Client: The target is a BON domain protein from an unclassified Ferrovum, possibly just one domain of it.

Target sequence: MKTVNFFKRSLCLALLAALTACATQTPYTAEEETADQKIKDQILENYKHEKYTFLGHVDVTVYKGTAILGGLVFEPADKDVALRDARKVEGVKEISDQIQIESNAY

Starting minibinder: SSYVDELERRVREFEAMPPEELSEEELEELFSALKEEAIKNDTQRARRILMRAKKVIRRAFAAQQ

The predicted pose of the binder on its target:
Amino acid sequence: MKTVNFFKRSLCLALLAALTACATQTPYTAEEETADQKIKDQILENYKHEKYTFLGHVDVTVYKGTAILGGLVFEPADKDVALRDARKVEGVKEISDQIQIESNAY
Amino acid sequence: SSYVDELERRVREFEAMPPEELSEEELEELFSALKEEAIKNDTQRARRILMRAKKVIRRAFAAQQ
């Protein structure tokens, strides 16, 4: 009984610590911002070079090496290309796939 | 716009051709022009024409086997 309550409270505190860690402001340095911008620019450049896949409506945001990909593509294979092109870029630590498929008609 | 009409006409011409006769260079040029138009004028029509062009390209690549 005490161990169960302790474990539940520890899990809640760990979740709050994670949220507070986002709010406790690990400094966002000019070097990190510059690195993130380079990553974003390279992802978008890779998208532009795709000859047979339209990725112009994919939104790219990069923060401390995490690439958040949103917006729209036409079909599931286009999402795979967008993820692959982002993953190739040096400095990308993590990818958050939030891309929607316009005619996911199922 | 008359330019979107022109691009759609080109897609229709390629749709009517046997896939093995399609030029990769011409398809790439057409798809590039459609991508630029979809960025400049993001309309449902431009998106549909892009999807039609992609289907033609997919058929052309399948016929290369």

Consultant: All the structures and effects discussed here come from computation, with none measured in an experiment.

Client: What does the first trial, R58Q/F61L in the binder's third helix, do?

Consultant: Predicted binding stays about the same. R58 forms a salt bridge with the target's E75, and F61 rests against the target's Y52. The neutral glutamine and smaller leucine hardly reach those partners, which suggests that neither contact is essential here. The starting design remains the current lead.

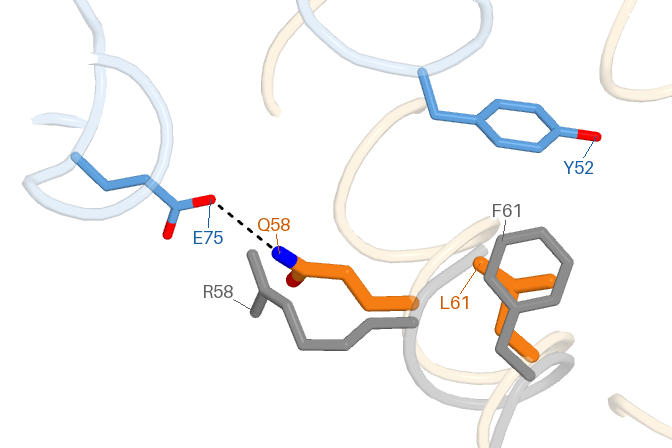
R58Q/F61L beside target Y52 and E75, with old side chains gray, new ones orange and target residues blue. Dashes in these pictures mark polar contacts in a single prediction; the discussion ignores those that don't recur across predictions.

Client: How about E28Q/A38F/M51F?

Consultant: This variant is expected to be a weaker binder and is dropped. In the current lead, E28 in the second helix pairs with the target's K51 and touches Y52, while A38 meets the target's F54 and M51 meets its F74. Losing the charge or adding bulky rings could hurt, but the variant's placement is too uncertain to tell.

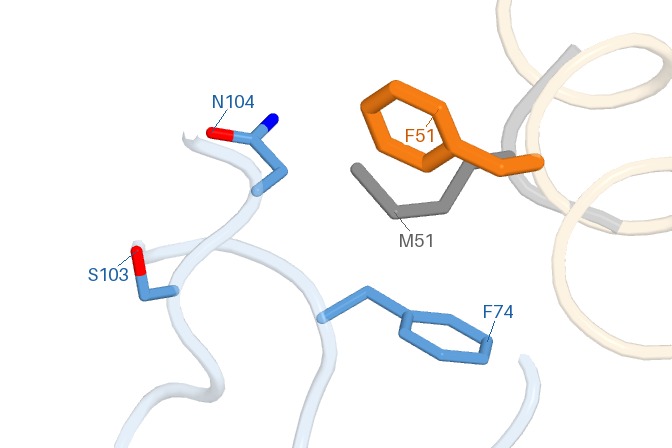
M51F with target F74, S103 and N104.

Client: And E24L, in the second helix?

Consultant: No real change in binding is predicted. Glutamate and leucine both only graze the target's Y52, so the added hydrophobic surface apparently has little to cover. The current lead keeps E24.

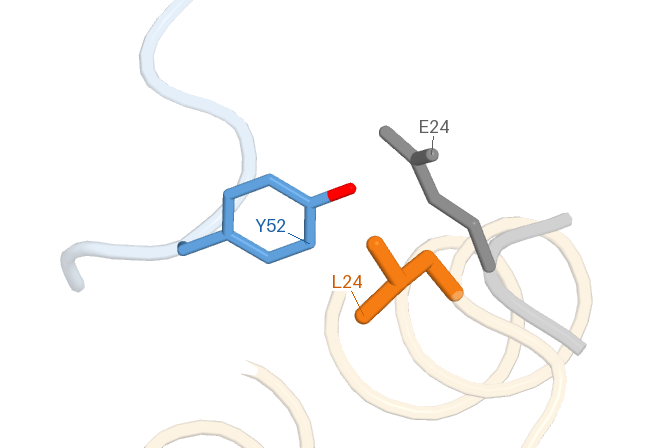
E24L near target Y52.

Client: What happens with K35V/R47H/F61V?

Consultant: It is predicted to bind more weakly, so it is set aside. K35, in the second helix, hydrogen-bonds to the backbone of target E50 and lies against F54. R47, in the third, forms a salt bridge with target E102. Valine cannot make that side-chain hydrogen bond, histidine is mostly uncharged, and V61 offers Y52 less surface. Any of these could matter, and no reliable pose emerges.

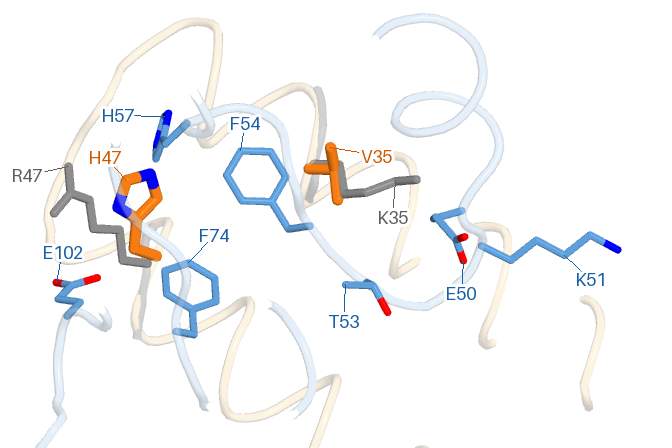
R47H and K35V laid onto the earlier design's pose, with target E50, K51, T53, F54, H57, F74 and E102.

Client: What does A38F do alone?

Consultant: Binding is expected to be essentially unchanged, and the mutation is not kept. Alanine touches only the target's F54, whereas the ring also reaches H57 and F74. There is evidently room for bulk, though these extra contacts bring no clear gain. It also suggests that A38F alone does not explain the loss with E28Q/A38F/M51F.

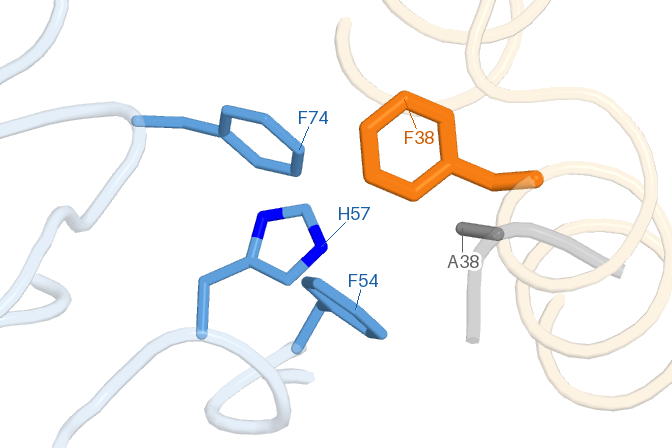
A38F among target F54, H57 and F74.

Client: Next is E24R/R47E/K54Y.

Consultant: The prediction is weaker binding, without a dependable pose, so the current lead stands. R47E puts a negative charge where the binder faced target E102. K54Y, also in the third helix, removes the positive charge that paired with target E75 and D78. Both seem likelier causes than the peripheral E24R, though the trial cannot separate them.

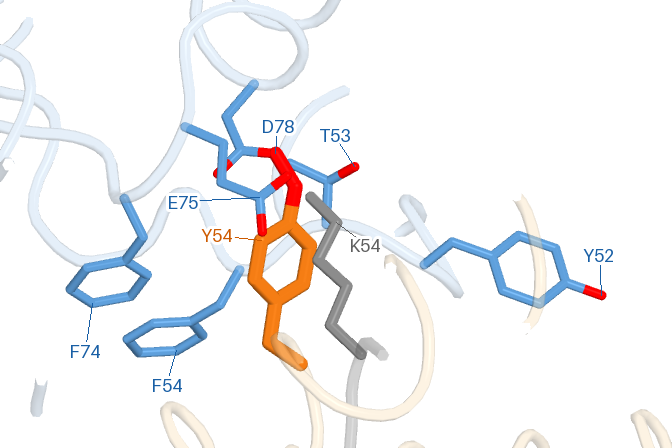
K54Y with target Y52, T53, F54, F74, E75 and D78.

Client: And D42S/I57V?

Consultant: This pair is predicted to bind more tightly and becomes the current lead. D42, in the loop between the second and third helices, hydrogen-bonds to target H57, which serine only brushes in this model. In the third helix, valine keeps isoleucine's hydrophobic contact with target Y52. These contacts do not explain the gain, and neither mutation can take the credit alone.

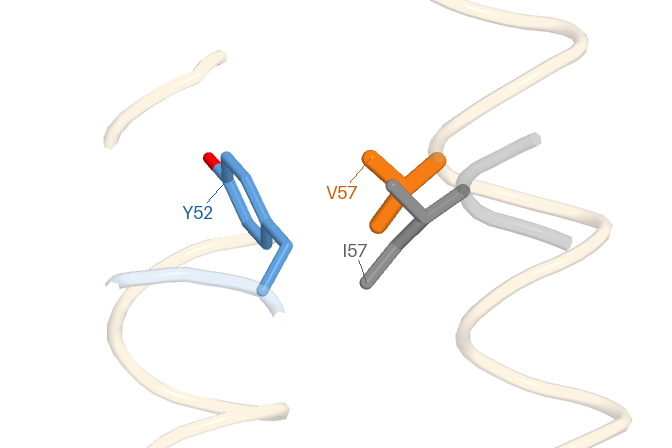
I57V beside target Y52.

Client: Where does E28Q/R48K/K54A leave things?

Consultant: It is expected to be a much weaker binder and is discarded. The binder's R48, in the third helix, has no consistent partner on the target. The other mutations remove the charges that pair E28 with target K51, and K54 with target E75 and D78. Losing those salt bridges is a plausible cause, though the variant cannot be placed with confidence.

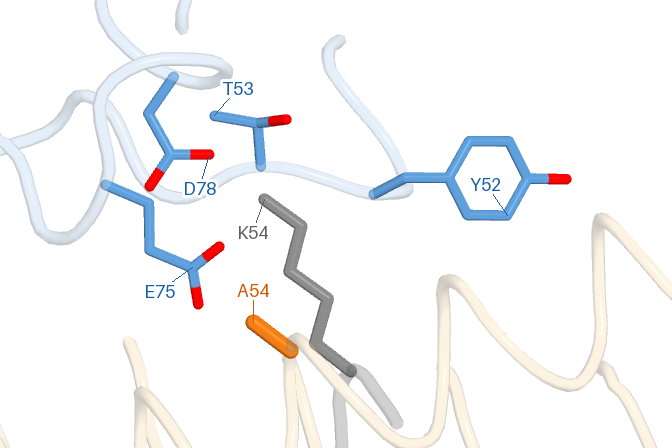
K54A with target Y52, T53, E75 and D78.

Client: What about F31L/A38G, both in the second helix?

Consultant: Much weaker binding is predicted, with no trustworthy pose, and neither mutation is kept. F31 lays its ring against target Y52 and T53, and A38 touches target F54. Leucine offers less flat surface, while glycine removes the side chain and tends to loosen a helix. Either could undermine the fit along this target loop.

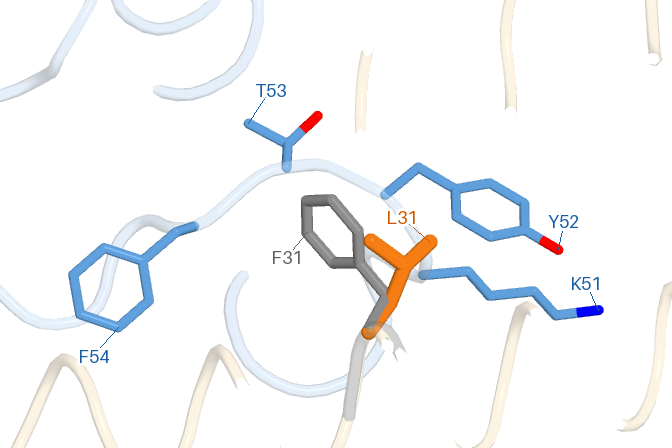
F31L laid onto the earlier design's pose, with target K51, Y52, T53 and F54.

Client: And E24S/F31L/A38P?

Consultant: This too is predicted to bind far more weakly and is dropped, its position on the target unresolved. E24 hardly touches the target, but the ring at 31 is gone again, and proline can kink the helix facing target F54. Since both F31L variants also carry a helix-disrupting residue at 38, the cost of F31L itself is unknown.

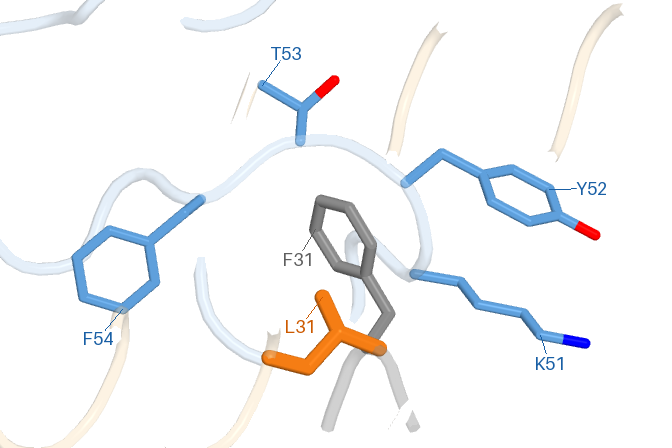
F31L with target K51, Y52, T53 and F54.

Client: What does E24D do?

Consultant: It leaves predicted binding about where it was. The shorter acid still just skims target Y52, and although the binder's F31 picks up a contact with target K51, no clear benefit follows. As with E24L, position 24 seems to matter little, and the current lead is unchanged.

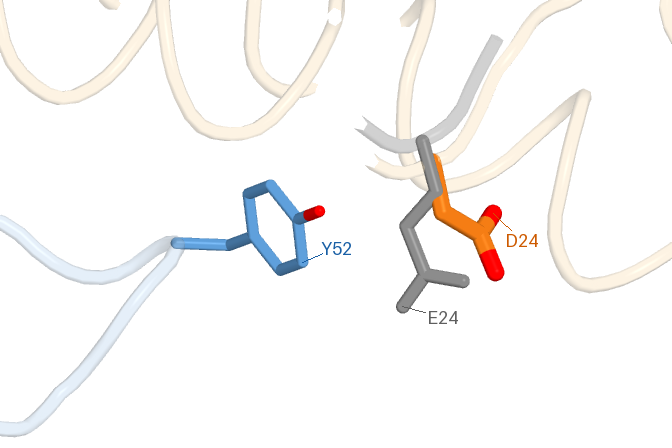
E24D near target Y52.

Client: How does I39L, in the second helix, fare?

Consultant: It is expected to be a stronger binder and becomes the current lead. Leucine keeps isoleucine's contact with target F54 and also reaches G56. The two are the same size, but leucine branches farther from the backbone, which probably lets it settle closer to the loop where glycine leaves room. Leucine also tends to suit helices better.

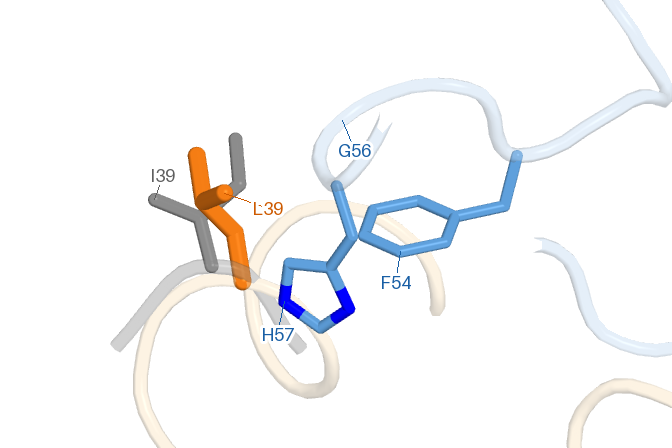
I39L with target F54, G56 and H57.

Client: Next, K35E/S42Y/K54R.

Consultant: That combination is predicted to bind much more weakly and is not carried forward. Glutamate cannot donate K35's hydrogen bond to the target's E50 backbone. S42, which hydrogen-bonds to target H57 in the current lead, becomes much bulkier. Arginine keeps the charge facing target E75 and D78 but changes its shape. With no credible pose, the cause stays open.

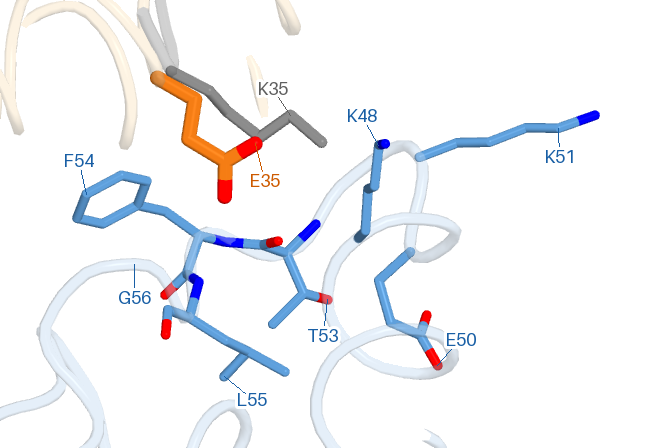
K35E laid onto the earlier design's pose, with target K48, E50, K51, T53, F54, L55 and G56.

Client: What about A46V/R47K, in the third helix?

Consultant: The pair is predicted to bind much more tightly, making it the current lead. Neither residue at 46 keeps in contact with the target. In the preceding design, R47 touches target F74, E102 and A105, with a hydrogen bond to F74's backbone and a salt bridge to E102. Lysine stays against F74 and E102 and hydrogen-bonds to E102's backbone instead. It may fit this acidic spot better, or valine may help within the binder, but the contacts do not account for so large a gain.

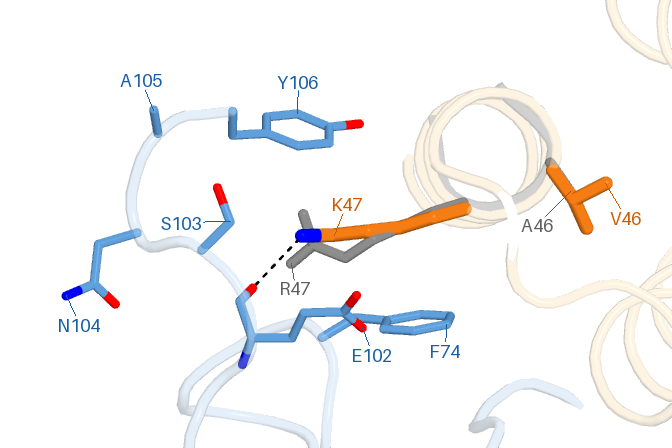
R47K and A46V with target F74, E102, S103, N104, A105 and Y106.

Client: And L27Y/K47T/M51A?

Consultant: A far weaker binder is expected, so the current lead holds. L27, in the second helix, touches target Y52, and tyrosine needs more space there. In the third helix, K47 and M51 both cover target F74, and also reach E102 and E75 respectively. Shortening both probably uncovers that ring, though the variant's pose is too doubtful to confirm it.

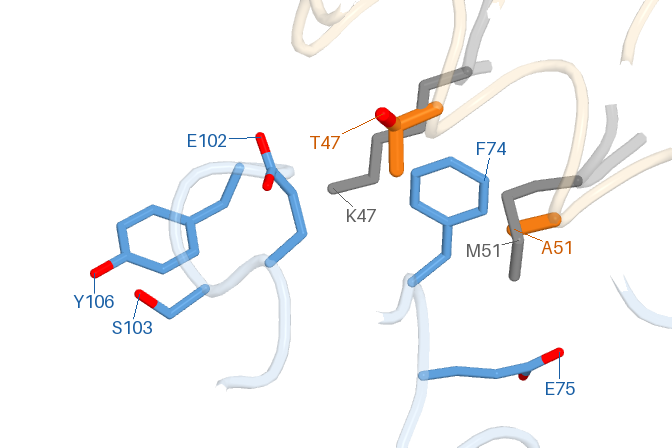
K47T and M51A with target F74, E75, E102, S103 and Y106.

Client: What comes of A38L/A53L/A60Y?

Consultant: Tighter binding is predicted, and all three mutations enter the current lead. A38 touches target F54 and has a backbone hydrogen bond to H57, whereas leucine spans target F54 and F74. Positions 53 and 60, in the third helix, make no lasting target contact before or after. Elsewhere, F31 gains target K51, while L27 loses Y52 and L50 loses F54.

Filling the space between two aromatic rings is an appealing explanation. However, A38F also reached both without a gain, so leucine's shape or the other two mutations may be responsible.

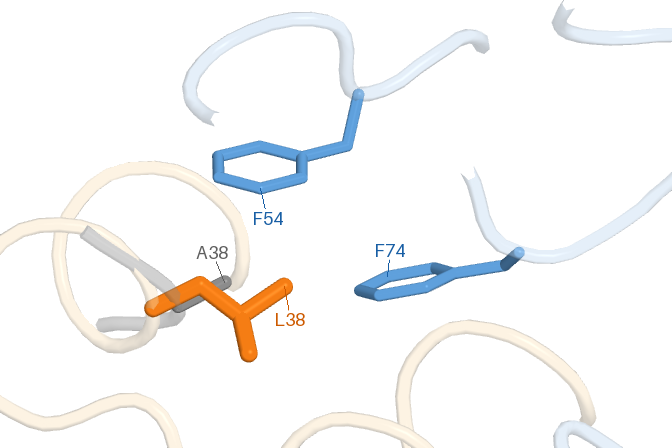
A38L with target F54 and F74.

Client: What about L38E/K47D?

Consultant: It is predicted to bind far more weakly and is dropped. E38 still touches target F54 and gains a hydrogen bond to H57, but loses F74. D47 keeps F74 but loses the salt bridge that K47 makes with target E102 in the current lead. New contacts from L50 to target F54 and M51 to target Y106 do not compensate. An acid beside aromatic rings and another near E102 probably both fit poorly.

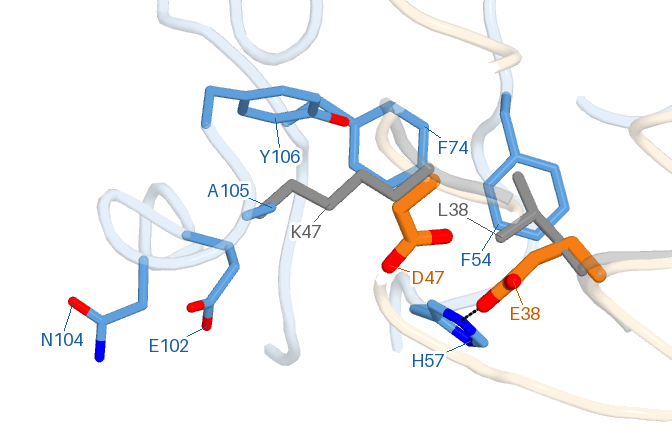
K47D and L38E with target F54, H57, F74, E102, N104, A105 and Y106.

Client: And M51W alone?

Consultant: Tryptophan here is expected to make a weaker binder, so methionine stays. M51 lies against target F74 and E75. The large ring keeps E75 and reaches A105 and Y106, but leaves F74, and the binder's K47 no longer nestles against target E102. The flexible methionine seems to cover F74 in a way the rigid ring cannot.

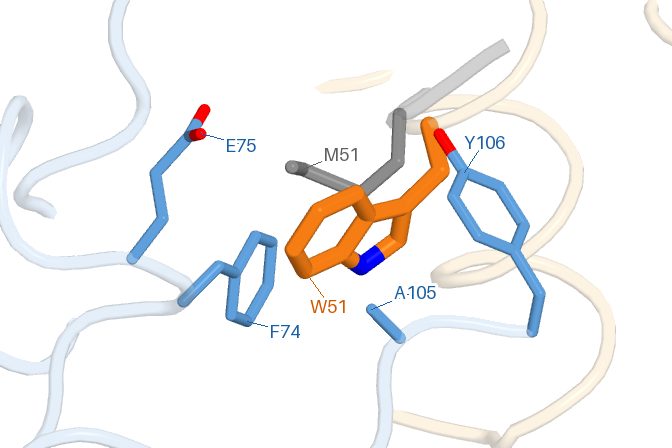
M51W with target F74, E75, A105 and Y106.

Client: How does K35H/R58F do?

Consultant: Predicted binding is much weaker, and neither mutation is kept. Histidine stays against target F54 but loses the hydrogen bond to E50's backbone. F58 gives up the salt bridge with target E75 and finds no stable partner. The binder's F31 also loses target K51 and T53, although E28 gains a hydrogen bond to Y52. Since R58Q was tolerated alongside F61L, suspicion falls more on K35H, though the ring at 58 could contribute.

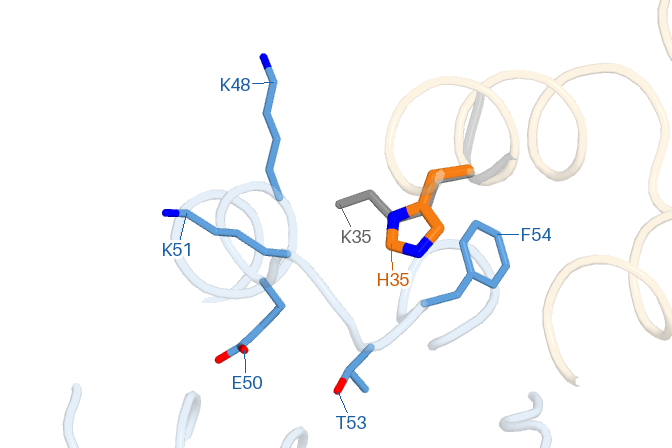
K35H with target K48, E50, K51, T53 and F54.

Client: Which design is best overall?

Consultant: The current lead, carrying A38L/I39L/D42S/A46V/R47K/A53L/I57V/A60Y. It has a confidently modelled interface and is predicted to bind much more tightly than the start.

Its sequence is: SSYVDELERRVREFEAMPPEELSEEELEELFSALKEELLKNSTQRVKRILMRLKKVVRRYFAAQQ

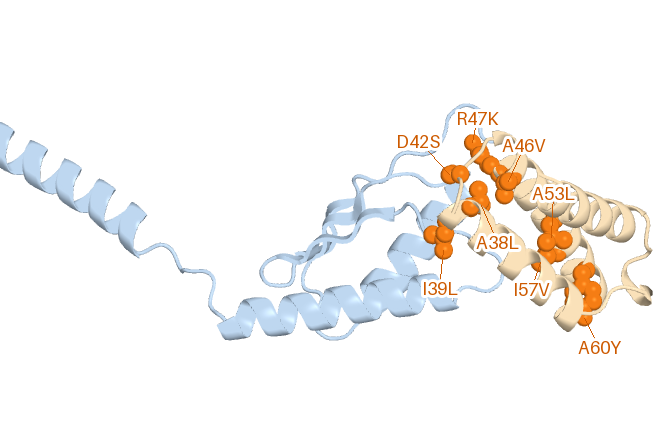
The final complex, with the target pale blue, the binder pale orange and side chains that differ from the start as orange spheres.

Client: So what does this target want from a binder?

Consultant: The predictions favor hydrophobic cover for the target's Y52, F54 and F74. In the best design, F31, V57 and F61 meet Y52, L38 and L39 meet F54, and L38, L50 and M51 meet F74. Single mutations support leucine over isoleucine at 39 and methionine over tryptophan at 51.

Around these rings, the predictions favor complementary charges: K47 for target E102, K54 for target E75 and D78, and E28 for target K51, with K35 donating a hydrogen bond to the target's E50 backbone. That evidence comes from combined mutations, so individual contributions are uncertain. Position 24 looks permissive, and 58 and 61 tolerate glutamine and leucine together.

They disfavor variants with an acid at 47, with glycine, proline or glutamate at 38, without lysine at 35 or 54, or with side chains that leave the target's F74 uncovered.